# A nanobody on a DUF3786 protein: charge, fit and loop shape

The target is a DUF3786 domain-containing protein from Blautia; the sequence shown may be one domain of it. The binder is a nanobody, and both chains are numbered sequentially from their first residue, not by an antibody scheme.

Target sequence: MQNTYTISYPEFEIHCIDKSDKDAILCNDIHAKILMLRYFSEGDYMKATGSFLSYRDLPWGEVYYRQFYGRCIMRLAKTYGNRQDVFKRLIEKLAGIRQKYGEVSYEFEVFRELKLCFILWSGDEEFPPSAQILFSDNFPMAFAAEDVAYLGDVILDYMKQEEFDI

Starting binder sequence: EVQLVESGGGLVQTGDSLRLSCAASGSLTRDDVVAWFRQAPGKQRELVARVDVLDDTDYADFAKVRFTISRDTAKQTVYLQMSSLRPEDTAVYYCAVISLGRVYWGQGTQVTVSS

The two are predicted to dock like this:
Amino acid sequence: MQNTYTISYPEFEIHCIDKSDKDAILCNDIHAKILMLRYFSEGDYMKATGSFLSYRDLPWGEVYYRQFYGRCIMRLAKTYGNRQDVFKRLIEKLAGIRQKYGEVSYEFEVFRELKLCFILWSGDEEFPPSAQILFSDNFPMAFAAEDVAYLGDVILDYMKQEEFDI
Amino acid sequence: EVQLVESGGGLVQTGDSLRLSCAASGSLTRDDVVAWFRQAPGKQRELVARVDVLDDTDYADFAKVRFTISRDTAKQTVYLQMSSLRPEDTAVYYCAVISLGRVYWGQGTQVTVSS
Repeated sequence: MQNTYTISYPEFEIHCIDKSDKDAILCNDIHAKILMLRYFSEGDYMKATGSFLSYRDLPWGEVYYRQFYGRCIMRLAKTYGNRQDVFKRLIEKLAGIRQKYGEVSYEFEVFRELKLCFILWSGDEEFPPSAQILFSDNFPMAFAAEDVAYLGDVILDYMKQEEFDI
Repeated sequence: EVQLVESGGGLVQTGDSLRLSCAASGSLTRDDVVAWFRQAPGKQRELVARVDVLDDTDYADFAKVRFTISRDTAKQTVYLQMSSLRPEDTAVYYCAVISLGRVYWGQGTQVTVSS
């Protein structure tokens, strides 16, 4: 049995919608709910310095990188690397702020003080499209590397679902 | 920014071995893709070998048995070990690095295989 609940904060709103509404994938994933509740209940630390980390910079990131690369980086690149106008519209729904990296990049806040940066490059005749995902430097204090890969899945699933609405 | 300098090319005889090196300018990481390409006169540049970000290698059919790509990020160097060289391997060999979606090329090193 899944529980449905709502979490609201000034910096972002998390709304758990019942099973018939797929717009709230984050609210329907029990592991994402647990991560969110743990993060918010522990409070007031974890300020980023403005620096960003790669997945391999996370504790145990090297061990899990093959999975993260396939599940998240490659998925981001293959889905949006040559559809950057679609990507831009979707990430702006996450209140993304355009950055200067790559051909297109956006920074967005997932939880209070926790930010991601998605970076894309289109492909050409010799090389496929590529992507990068960066994490604010407070991520290691909030999540293990495996949890970060799962968070990437949840965000990309949300973006895929939102494509129907644009 | 990545700057690449190839070395190790030259004139060799059929059946010889040759090791190409590509020195990077100190920005090569494990998050980069590294590759060797070659271009014979009048032909399009073609992939020889590639190492992706997972350290998986990919070889052209002509290279699968005879050539080995490797990299050493501590030494900032990419290698191509070539063995059993044939006249059809004569080409300019180029090192390439793909870093954060950008492709960087070296100037190339000539390999000439005589009979």

The structures and the outcomes below are all computed by a model, and none has been measured in a laboratory.

## The third loop

The first candidate carried two neighbouring substitutions in the binder's third loop, I98V and S99H. The model gave no dependable placement for the starting binder, so the contacts of the original Ile98 and Ser99 could not be stated. With I98V and S99H, the binder likely ranked above the starting design, and it became the template. In the new model, binder Val98 packed against target Phe127, while His99 held no lasting contact. A greasy side chain beside an aromatic ring is a reasonable match, but with no earlier pose to compare, the source of the predicted gain stayed open.

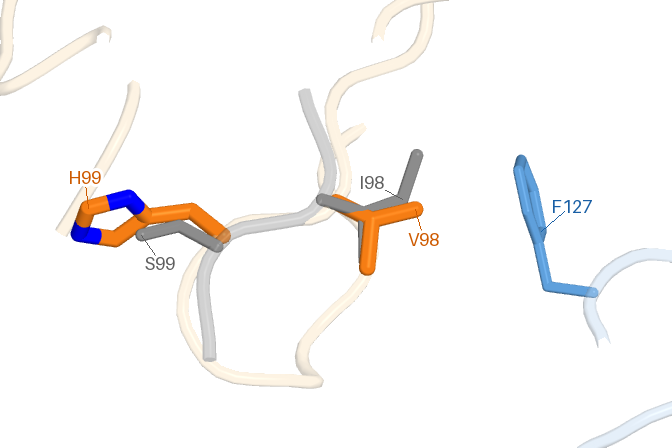
Close-up of I98V and S99H, with the old side chains in gray, the new ones in orange and target Phe127 in blue. These views use one predicted model apiece and draw its polar contacts as dashes; the description keeps to bonds found in a majority of the models.

## The second loop, between Arg66 and Glu126

The next candidate changed two charged residues of the second loop, R50I and D56S. In the template, binder Arg50 made only a marginal contact with target Glu126, and binder Asp56 formed a salt bridge with target Arg66. Once R50I and D56S were introduced, the binder became a much weaker one by prediction, and the template stood. The model no longer settled on a way for the two proteins to dock. Serine carries no charge to pair with Arg66, and isoleucine none to offer Glu126; either loss may have mattered, and the pair was not separated.

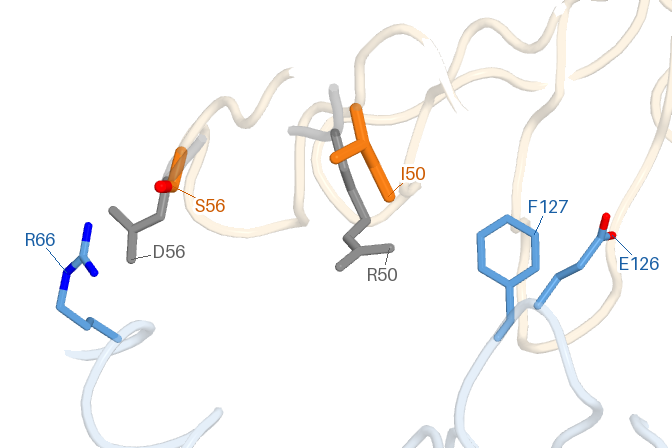
Close-up of R50I and D56S, with target residues Arg66, Glu126 and Phe127.

## The first loop, at Arg56 and Glu62

Two adjacent residues of the first loop changed together in R30N and D31K. Binder Arg30 lay along target Arg56, close to its like charge, and formed a salt bridge with target Glu62. Binder Asp31 formed a salt bridge with the same Arg56. Versus the template, the variant with R30N and D31K was probably the weaker binder, by a wide margin, and it was not carried forward. No reliable docked arrangement emerged. D31K replaced a negative charge with a positive one opposite Arg56, which probably favoured repulsion over attraction, although R30N may have contributed.

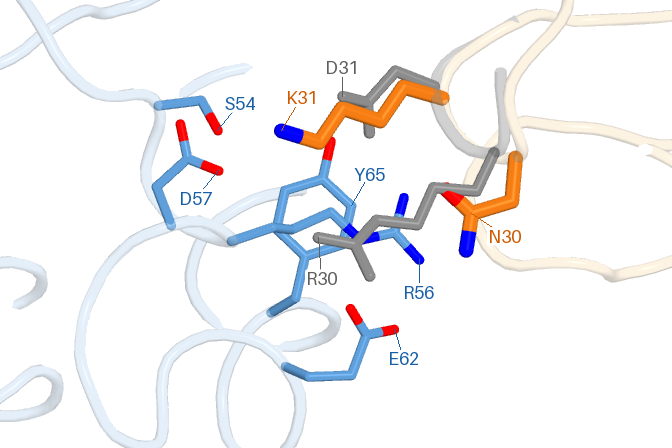
R30N and D31K laid onto the earlier design's pose, with target residues Ser54, Arg56, Asp57, Glu62 and Tyr65.

Position 30 was then given an acid, R30D, alongside H99L in the third loop. Binder Arg30 still had its contacts with target Arg56 and Glu62, whereas binder His99 had no lasting contact to lose. The predicted binding outcome for R30D with H99L, with the template as the point of comparison, was a loss, and the template was kept. Neither Asp30 nor Leu99 held a steady contact with the target. An acid at position 30 would be expected to repel Glu62, which may explain the result, though a part for H99L cannot be excluded.

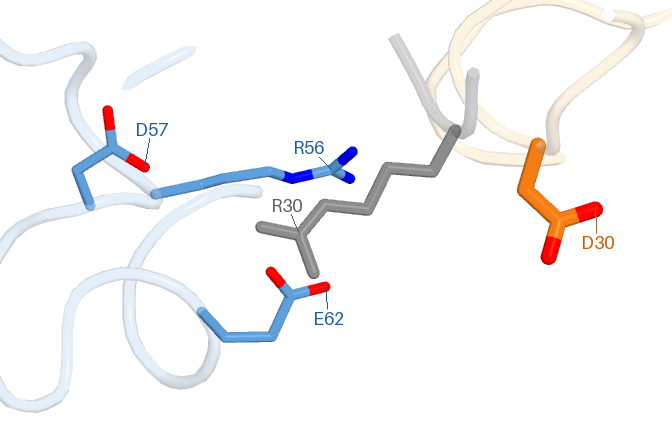
Close-up of R30D, with target residues Arg56, Asp57 and Glu62.

## Acidic residues opposite the target's arginines

A further candidate combined D56Y in the second loop with L100I in the third. Binder Asp56 held its salt bridge with target Arg66, and binder Leu100 used its backbone to hydrogen-bond with target Trp121. According to the structural model, D56Y and L100I together sharply decreased the predicted binding to the target, and the template remained in place. The docked pose was no longer dependable, so no new contacts could be read. Tyrosine cannot replace the negative charge that faced Arg66, a likely part of the problem, but L100I was not tested apart from it.

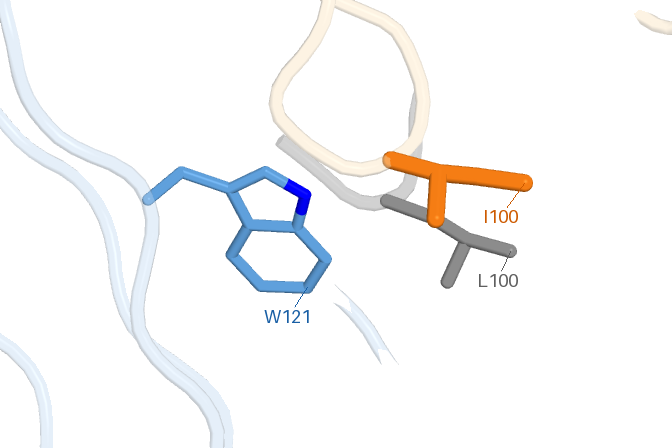
Close-up of L100I, with target Trp121.

The other acid came next: D31N in the first loop, paired with G101E in the third. Binder Asp31 formed the salt bridge with target Arg56, and binder Gly101 just grazed target Trp121 and Ser130. With D31N and G101E, the binder likely ranked far below the template, which was retained. Again the model found no trustworthy arrangement. Asparagine is close to aspartate in size but has no charge, so the lost attraction to Arg56 is one plausible cause; the bulk and charge of Glu101 are another.

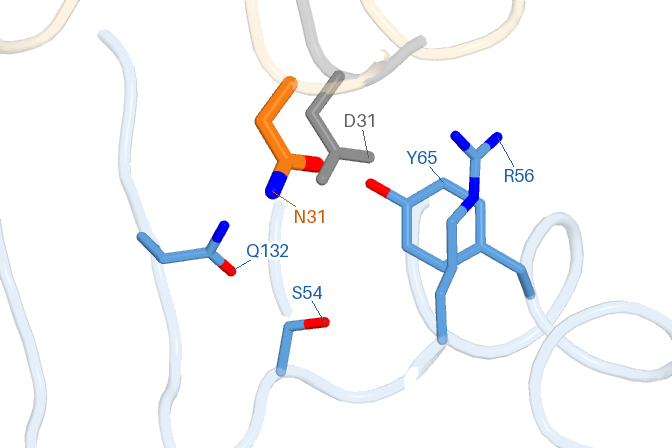
Close-up of D31N, with target residues Ser54, Arg56, Tyr65 and Gln132.

## The second loop beside Tyr69

Two second-loop substitutions followed, V53P and D58E. Binder Val53 packed against target Tyr69 and hydrogen-bonded to target Arg56 through its backbone, while binder Asp58 had no steady contact. Once V53P and D58E were introduced, the binder became a tighter one by prediction, and this design became the new template. Pro53 kept both of Val53's contacts, Glu58 remained without any, and the backbone hydrogen bond from binder Leu54 to target Arg66 disappeared. The contacts therefore do not explain the improvement. Proline restricts the backbone, and a loop held more firmly in shape is one possible reason.

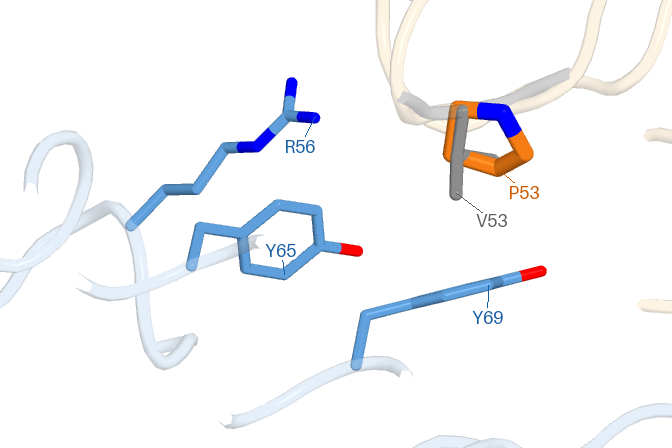
Close-up of V53P, with target residues Arg56, Tyr65 and Tyr69.

## The first and third loops together

R30K and L100R were tried together. Binder Arg30 still packed on target Arg56, near its like charge, and formed the salt bridge with target Glu62; binder Leu100 still made its backbone hydrogen bond to target Trp121. Versus the template, the variant with R30K and L100R was probably about an equally good binder, and the template did not change. Lys30 packed on Arg56 but no longer paired with Glu62, and Arg100 preserved the backbone bond to Trp121. The lost salt bridge may have been offset by easing the crowding of like charges at Arg56.

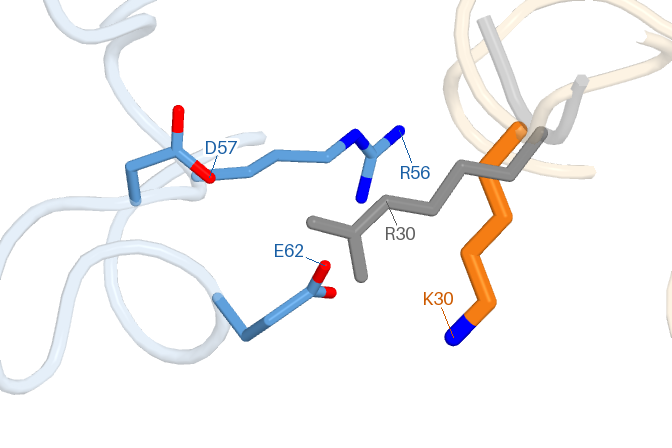
Close-up of R30K, with target residues Arg56, Asp57 and Glu62.

The next pair was V33I in the first loop and L100P in the third. Binder Val33 made slight contact with target Phe127, and binder Leu100 kept its backbone hydrogen bond to target Trp121. The predicted binding outcome for V33I with L100P, with the template as the point of comparison, was a heavy loss, and the template stayed. The model lost its confident placement of the binder. Proline restricts the backbone just where the loop used it to hold Trp121, which may have disturbed the fit, but V33I could also have played a part.

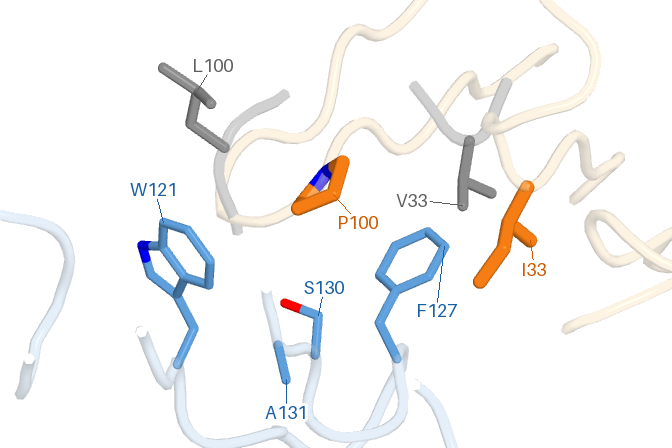
Close-up of V33I and L100P, with target residues Trp121, Phe127, Ser130 and Ala131.

## The third loop beside Asp124 and Glu126

Two third-loop substitutions were made together, V98L and V103K. In the template, binder Val98 and Val103 both packed against target Phe127. According to the structural model, V98L and V103K together increased the predicted binding to the target, and the design became the new template. Leu98 still packed on Phe127. Lys103 did too, and added salt bridges to target Asp124 and Glu126. Elsewhere, binder Asp31 gained a hydrogen bond to target Tyr65, and binder Val33 and Arg50 now packed on Phe127; the backbone bond from binder Pro53 to target Arg56 was lost, as was the packing of binder Trp105 on Phe127. A positive charge set among acids is the likeliest benefit, though V98L was not isolated.

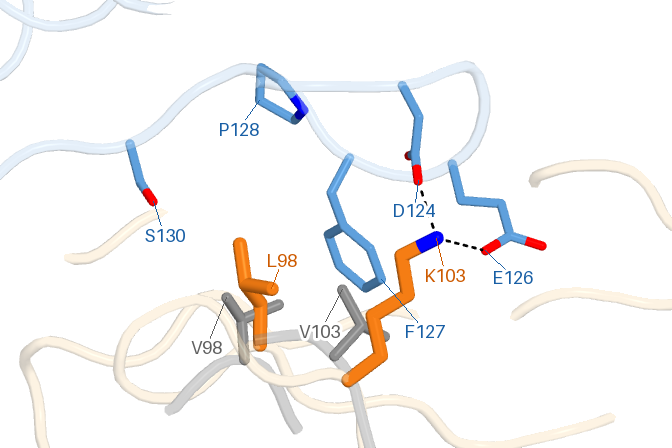
Close-up of V98L and V103K, with target residues Asp124, Glu126, Phe127, Pro128 and Ser130.

## The helix-facing loops

R30I was made alone. Binder Arg30 packed on target Arg56, near its like charge, and formed a salt bridge with target Glu62. With R30I, the binder likely ranked alongside the template, which was left as it was. Ile30 still packed on Arg56 but could not pair with Glu62, and binder Leu54 gained packing on target Met74. Since an uncharged side chain did about as well, the Glu62 salt bridge probably contributed little on balance.

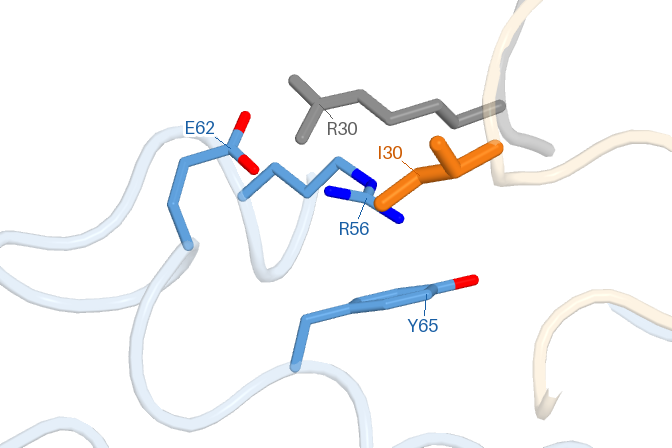
Close-up of R30I, with target residues Arg56, Glu62 and Tyr65.

P53S was then combined with L98V. Binder Pro53 packed on target Tyr69, and binder Leu98 on target Phe127. Once P53S and L98V were introduced, the binder became a weaker one by prediction, and the template held. Ser53 regained the backbone hydrogen bond to target Arg56 but gave up the packing on Tyr69, while Val98 still packed on Phe127. Binder Trp105 gained contact with Phe127, but Arg30 lost its packing on Arg56, Asp31 its hydrogen bond to Tyr65, and Val33 its packing on Phe127. Small, polar serine offers an aromatic ring little to pack against, a probable factor, although the smaller Val98 may have added to the loss.

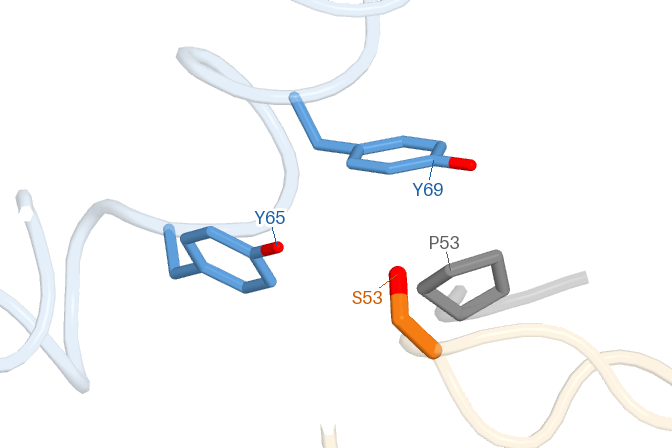
Close-up of P53S, with target residues Tyr65 and Tyr69.

D31K returned, this time with L54V. Binder Asp31 formed a salt bridge with target Arg56 and a hydrogen bond to target Tyr65. Binder Leu54 packed on target Tyr65, Arg66 and Tyr69 and made a backbone hydrogen bond to Arg66. Versus the template, the variant with D31K and L54V was probably the weaker binder by far, and it was set aside. Lys31 merely brushed target Ser54 and Arg56, while Val54 kept every contact Leu54 had made. That points towards the reversed charge facing Arg56, without proving it.

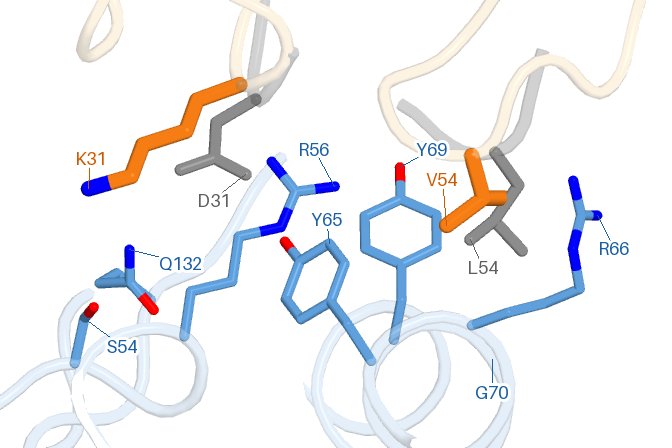
Close-up of D31K and L54V, with target residues Ser54, Arg56, Tyr65, Arg66, Tyr69, Gly70 and Gln132.

## Position 50, beside Glu126 and Phe127

R50G was paired with L54M. By now binder Arg50 hydrogen-bonded through its side chain to the backbone of target Glu126 and packed on target Phe127 and Pro128; binder Leu54 kept its contacts with Tyr65, Arg66 and Tyr69. The predicted binding outcome for R50G with L54M, with the template as the point of comparison, was a large loss, and the template was unchanged. Gly50 made no steady contact, whereas Met54 reproduced all of Leu54's. Glycine has no side chain with which to reach the target, so the loss probably lay mostly at position 50.

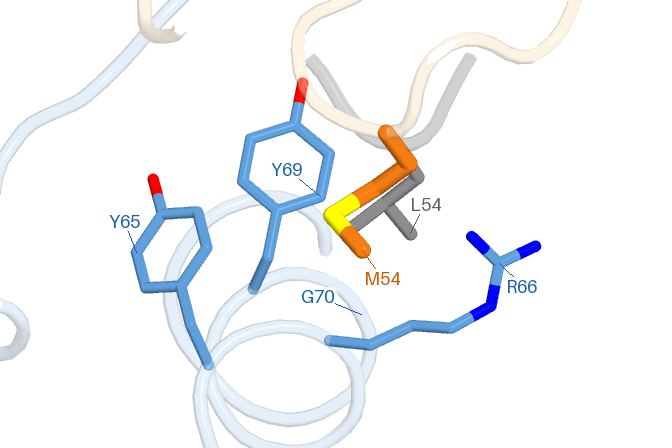
Close-up of L54M, with target residues Tyr65, Arg66, Tyr69 and Gly70.

The same arginine was next replaced by lysine, R50K, together with A96D in the third loop. Binder Arg50 still had its hydrogen bond to Glu126 and its packing on Phe127 and Pro128, and binder Ala96 packed on Phe127. According to the structural model, R50K and A96D together greatly decreased the predicted binding to the target, and the template was kept. Lys50 found no lasting contact, and Asp96 sat near the like charge of Glu126. Binder Phe37 lost its packing on Phe127 and Trp105 its packing on Glu126, though Pro53 regained its backbone bond to Arg56. Repulsion between Asp96 and Glu126 is a likely contributor, as is the loss of Arg50's contacts.

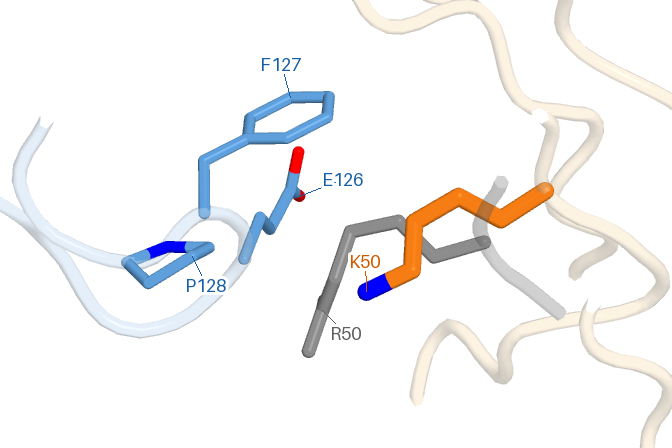
Close-up of R50K, with target residues Glu126, Phe127 and Pro128.

R50V came with G101N. Binder Arg50 offered the same contacts as before, and binder Gly101 lightly touched target Trp121 and Ser130. With R50V and G101N, the binder likely ranked far below the template, which was retained. No dependable pose remained to inspect. Valine cannot make the side-chain hydrogen bond that arginine made to Glu126, one probable cause, but the bulkier Asn101 may also have disturbed the fit.

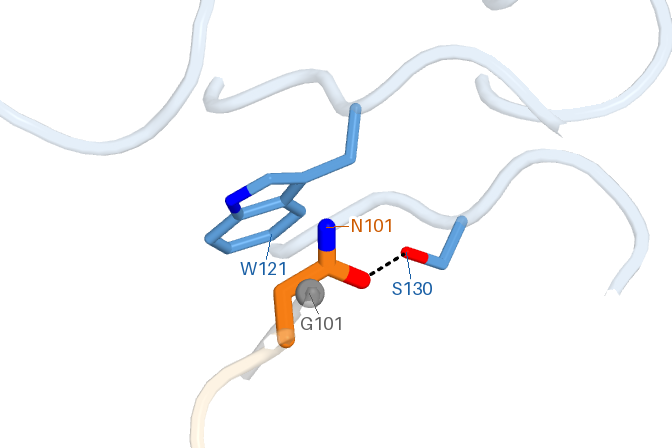
Close-up of G101N, with target residues Trp121 and Ser130.

## Position 101, against the strands

G101A was made alone. Binder Gly101 made only glancing contact with target Trp121 and Ser130. Once G101A was introduced, the binder became a tighter one by prediction, and it became the new template. Ala101 packed on target Ile119 and Leu120. Binder Arg30 and Pro53 each gained a backbone hydrogen bond to target Arg56, and Asp31 exchanged its hydrogen bond to Tyr65 for one to Ser54; Val33 and Arg50 lost their packing on Phe127. The added methyl group is small and greasy, which suits these two hydrophobic residues and probably accounts for part of the gain.

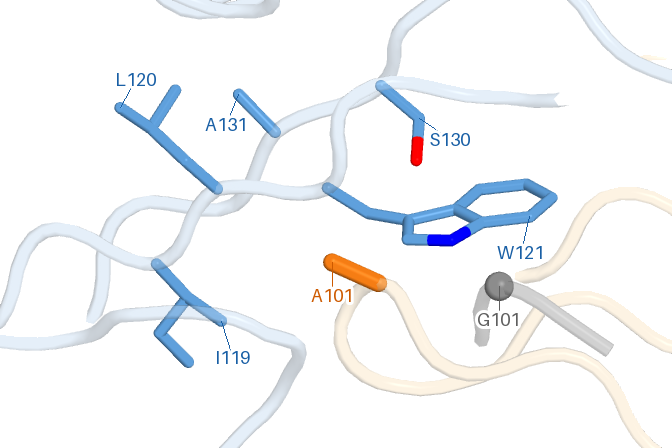
Close-up of G101A, with target residues Ile119, Leu120, Trp121, Ser130 and Ala131.

## Positions 53 and 103

P53I was combined with K103M. Binder Pro53 packed on target Tyr65 and Tyr69 and made its backbone hydrogen bond to Arg56. Binder Lys103 packed on Trp121 and Phe127 and held salt bridges to Asp124 and Glu126. Versus the template, the variant with P53I and K103M was probably much the weaker binder, and the template stood. The model could not place the complex with confidence. Methionine is long and greasy but uncharged, so the lost attraction to the two acids is a plausible reason, with P53I a possible second.

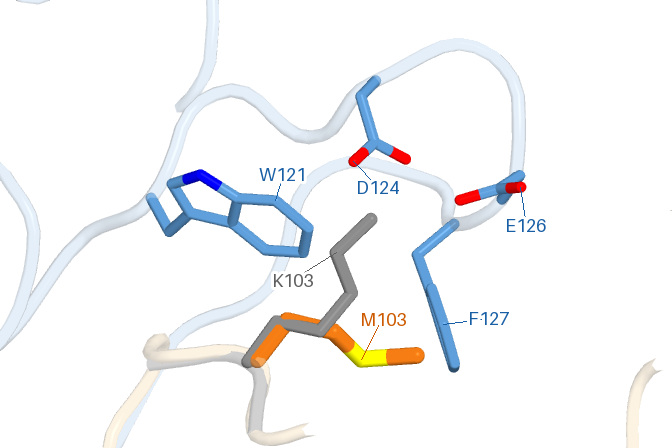
K103M laid onto the earlier design's pose, with target residues Trp121, Asp124, Glu126 and Phe127.

## The complete interface

The best design overall was therefore the one that arose with G101A. It differed from the starting binder by I98L, S99H, V53P, D58E, V103K and G101A, and was predicted to bind far better than that start, in a confidently modelled pose.

Final binder sequence: EVQLVESGGGLVQTGDSLRLSCAASGSLTRDDVVAWFRQAPGKQRELVARVDPLDDTEYADFAKVRFTISRDTAKQTVYLQMSSLRPEDTAVYYCAVLHLARKYWGQGTQVTVSS

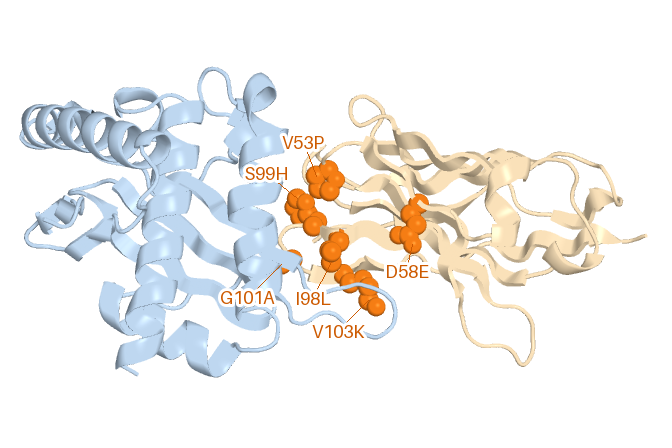
The whole final complex, with the target in pale blue, the binder in pale orange and the side chains that differ from the start as orange spheres.

## What this target wants from a binder

The predictions favor a binder that matches the target's charges at its edges and fills the space between them with well-fitted, greasy contacts. Aspartates at positions 31 and 56 face target Arg56 and Arg66. Every replacement tried there was predicted to be far worse, though always alongside another substitution. Position 103 favors lysine, which can reach Asp124 and Glu126 while packing on Phe127 and Trp121.

Position 50 favors arginine specifically: isoleucine, glycine, lysine and valine all accompanied large predicted losses, again in pairs. Position 30 is more forgiving, since isoleucine alone matched arginine and lysine did so in a pair, but an acid near Glu62 looks unwise.

Proline is favored at position 53, beside Tyr65 and Tyr69, and a medium-sized greasy residue at 54. Leucine or valine can pack at 98. Position 100 accepted arginine in one pair, while isoleucine and proline each came with large losses. At 101, alanine is the clearest lesson, because it was tested alone; larger, polar residues there appeared only in poor pairs. The predictions also advise against an acid at 96, close to Glu126, and, more generally, against reversing a charge that already has a partner.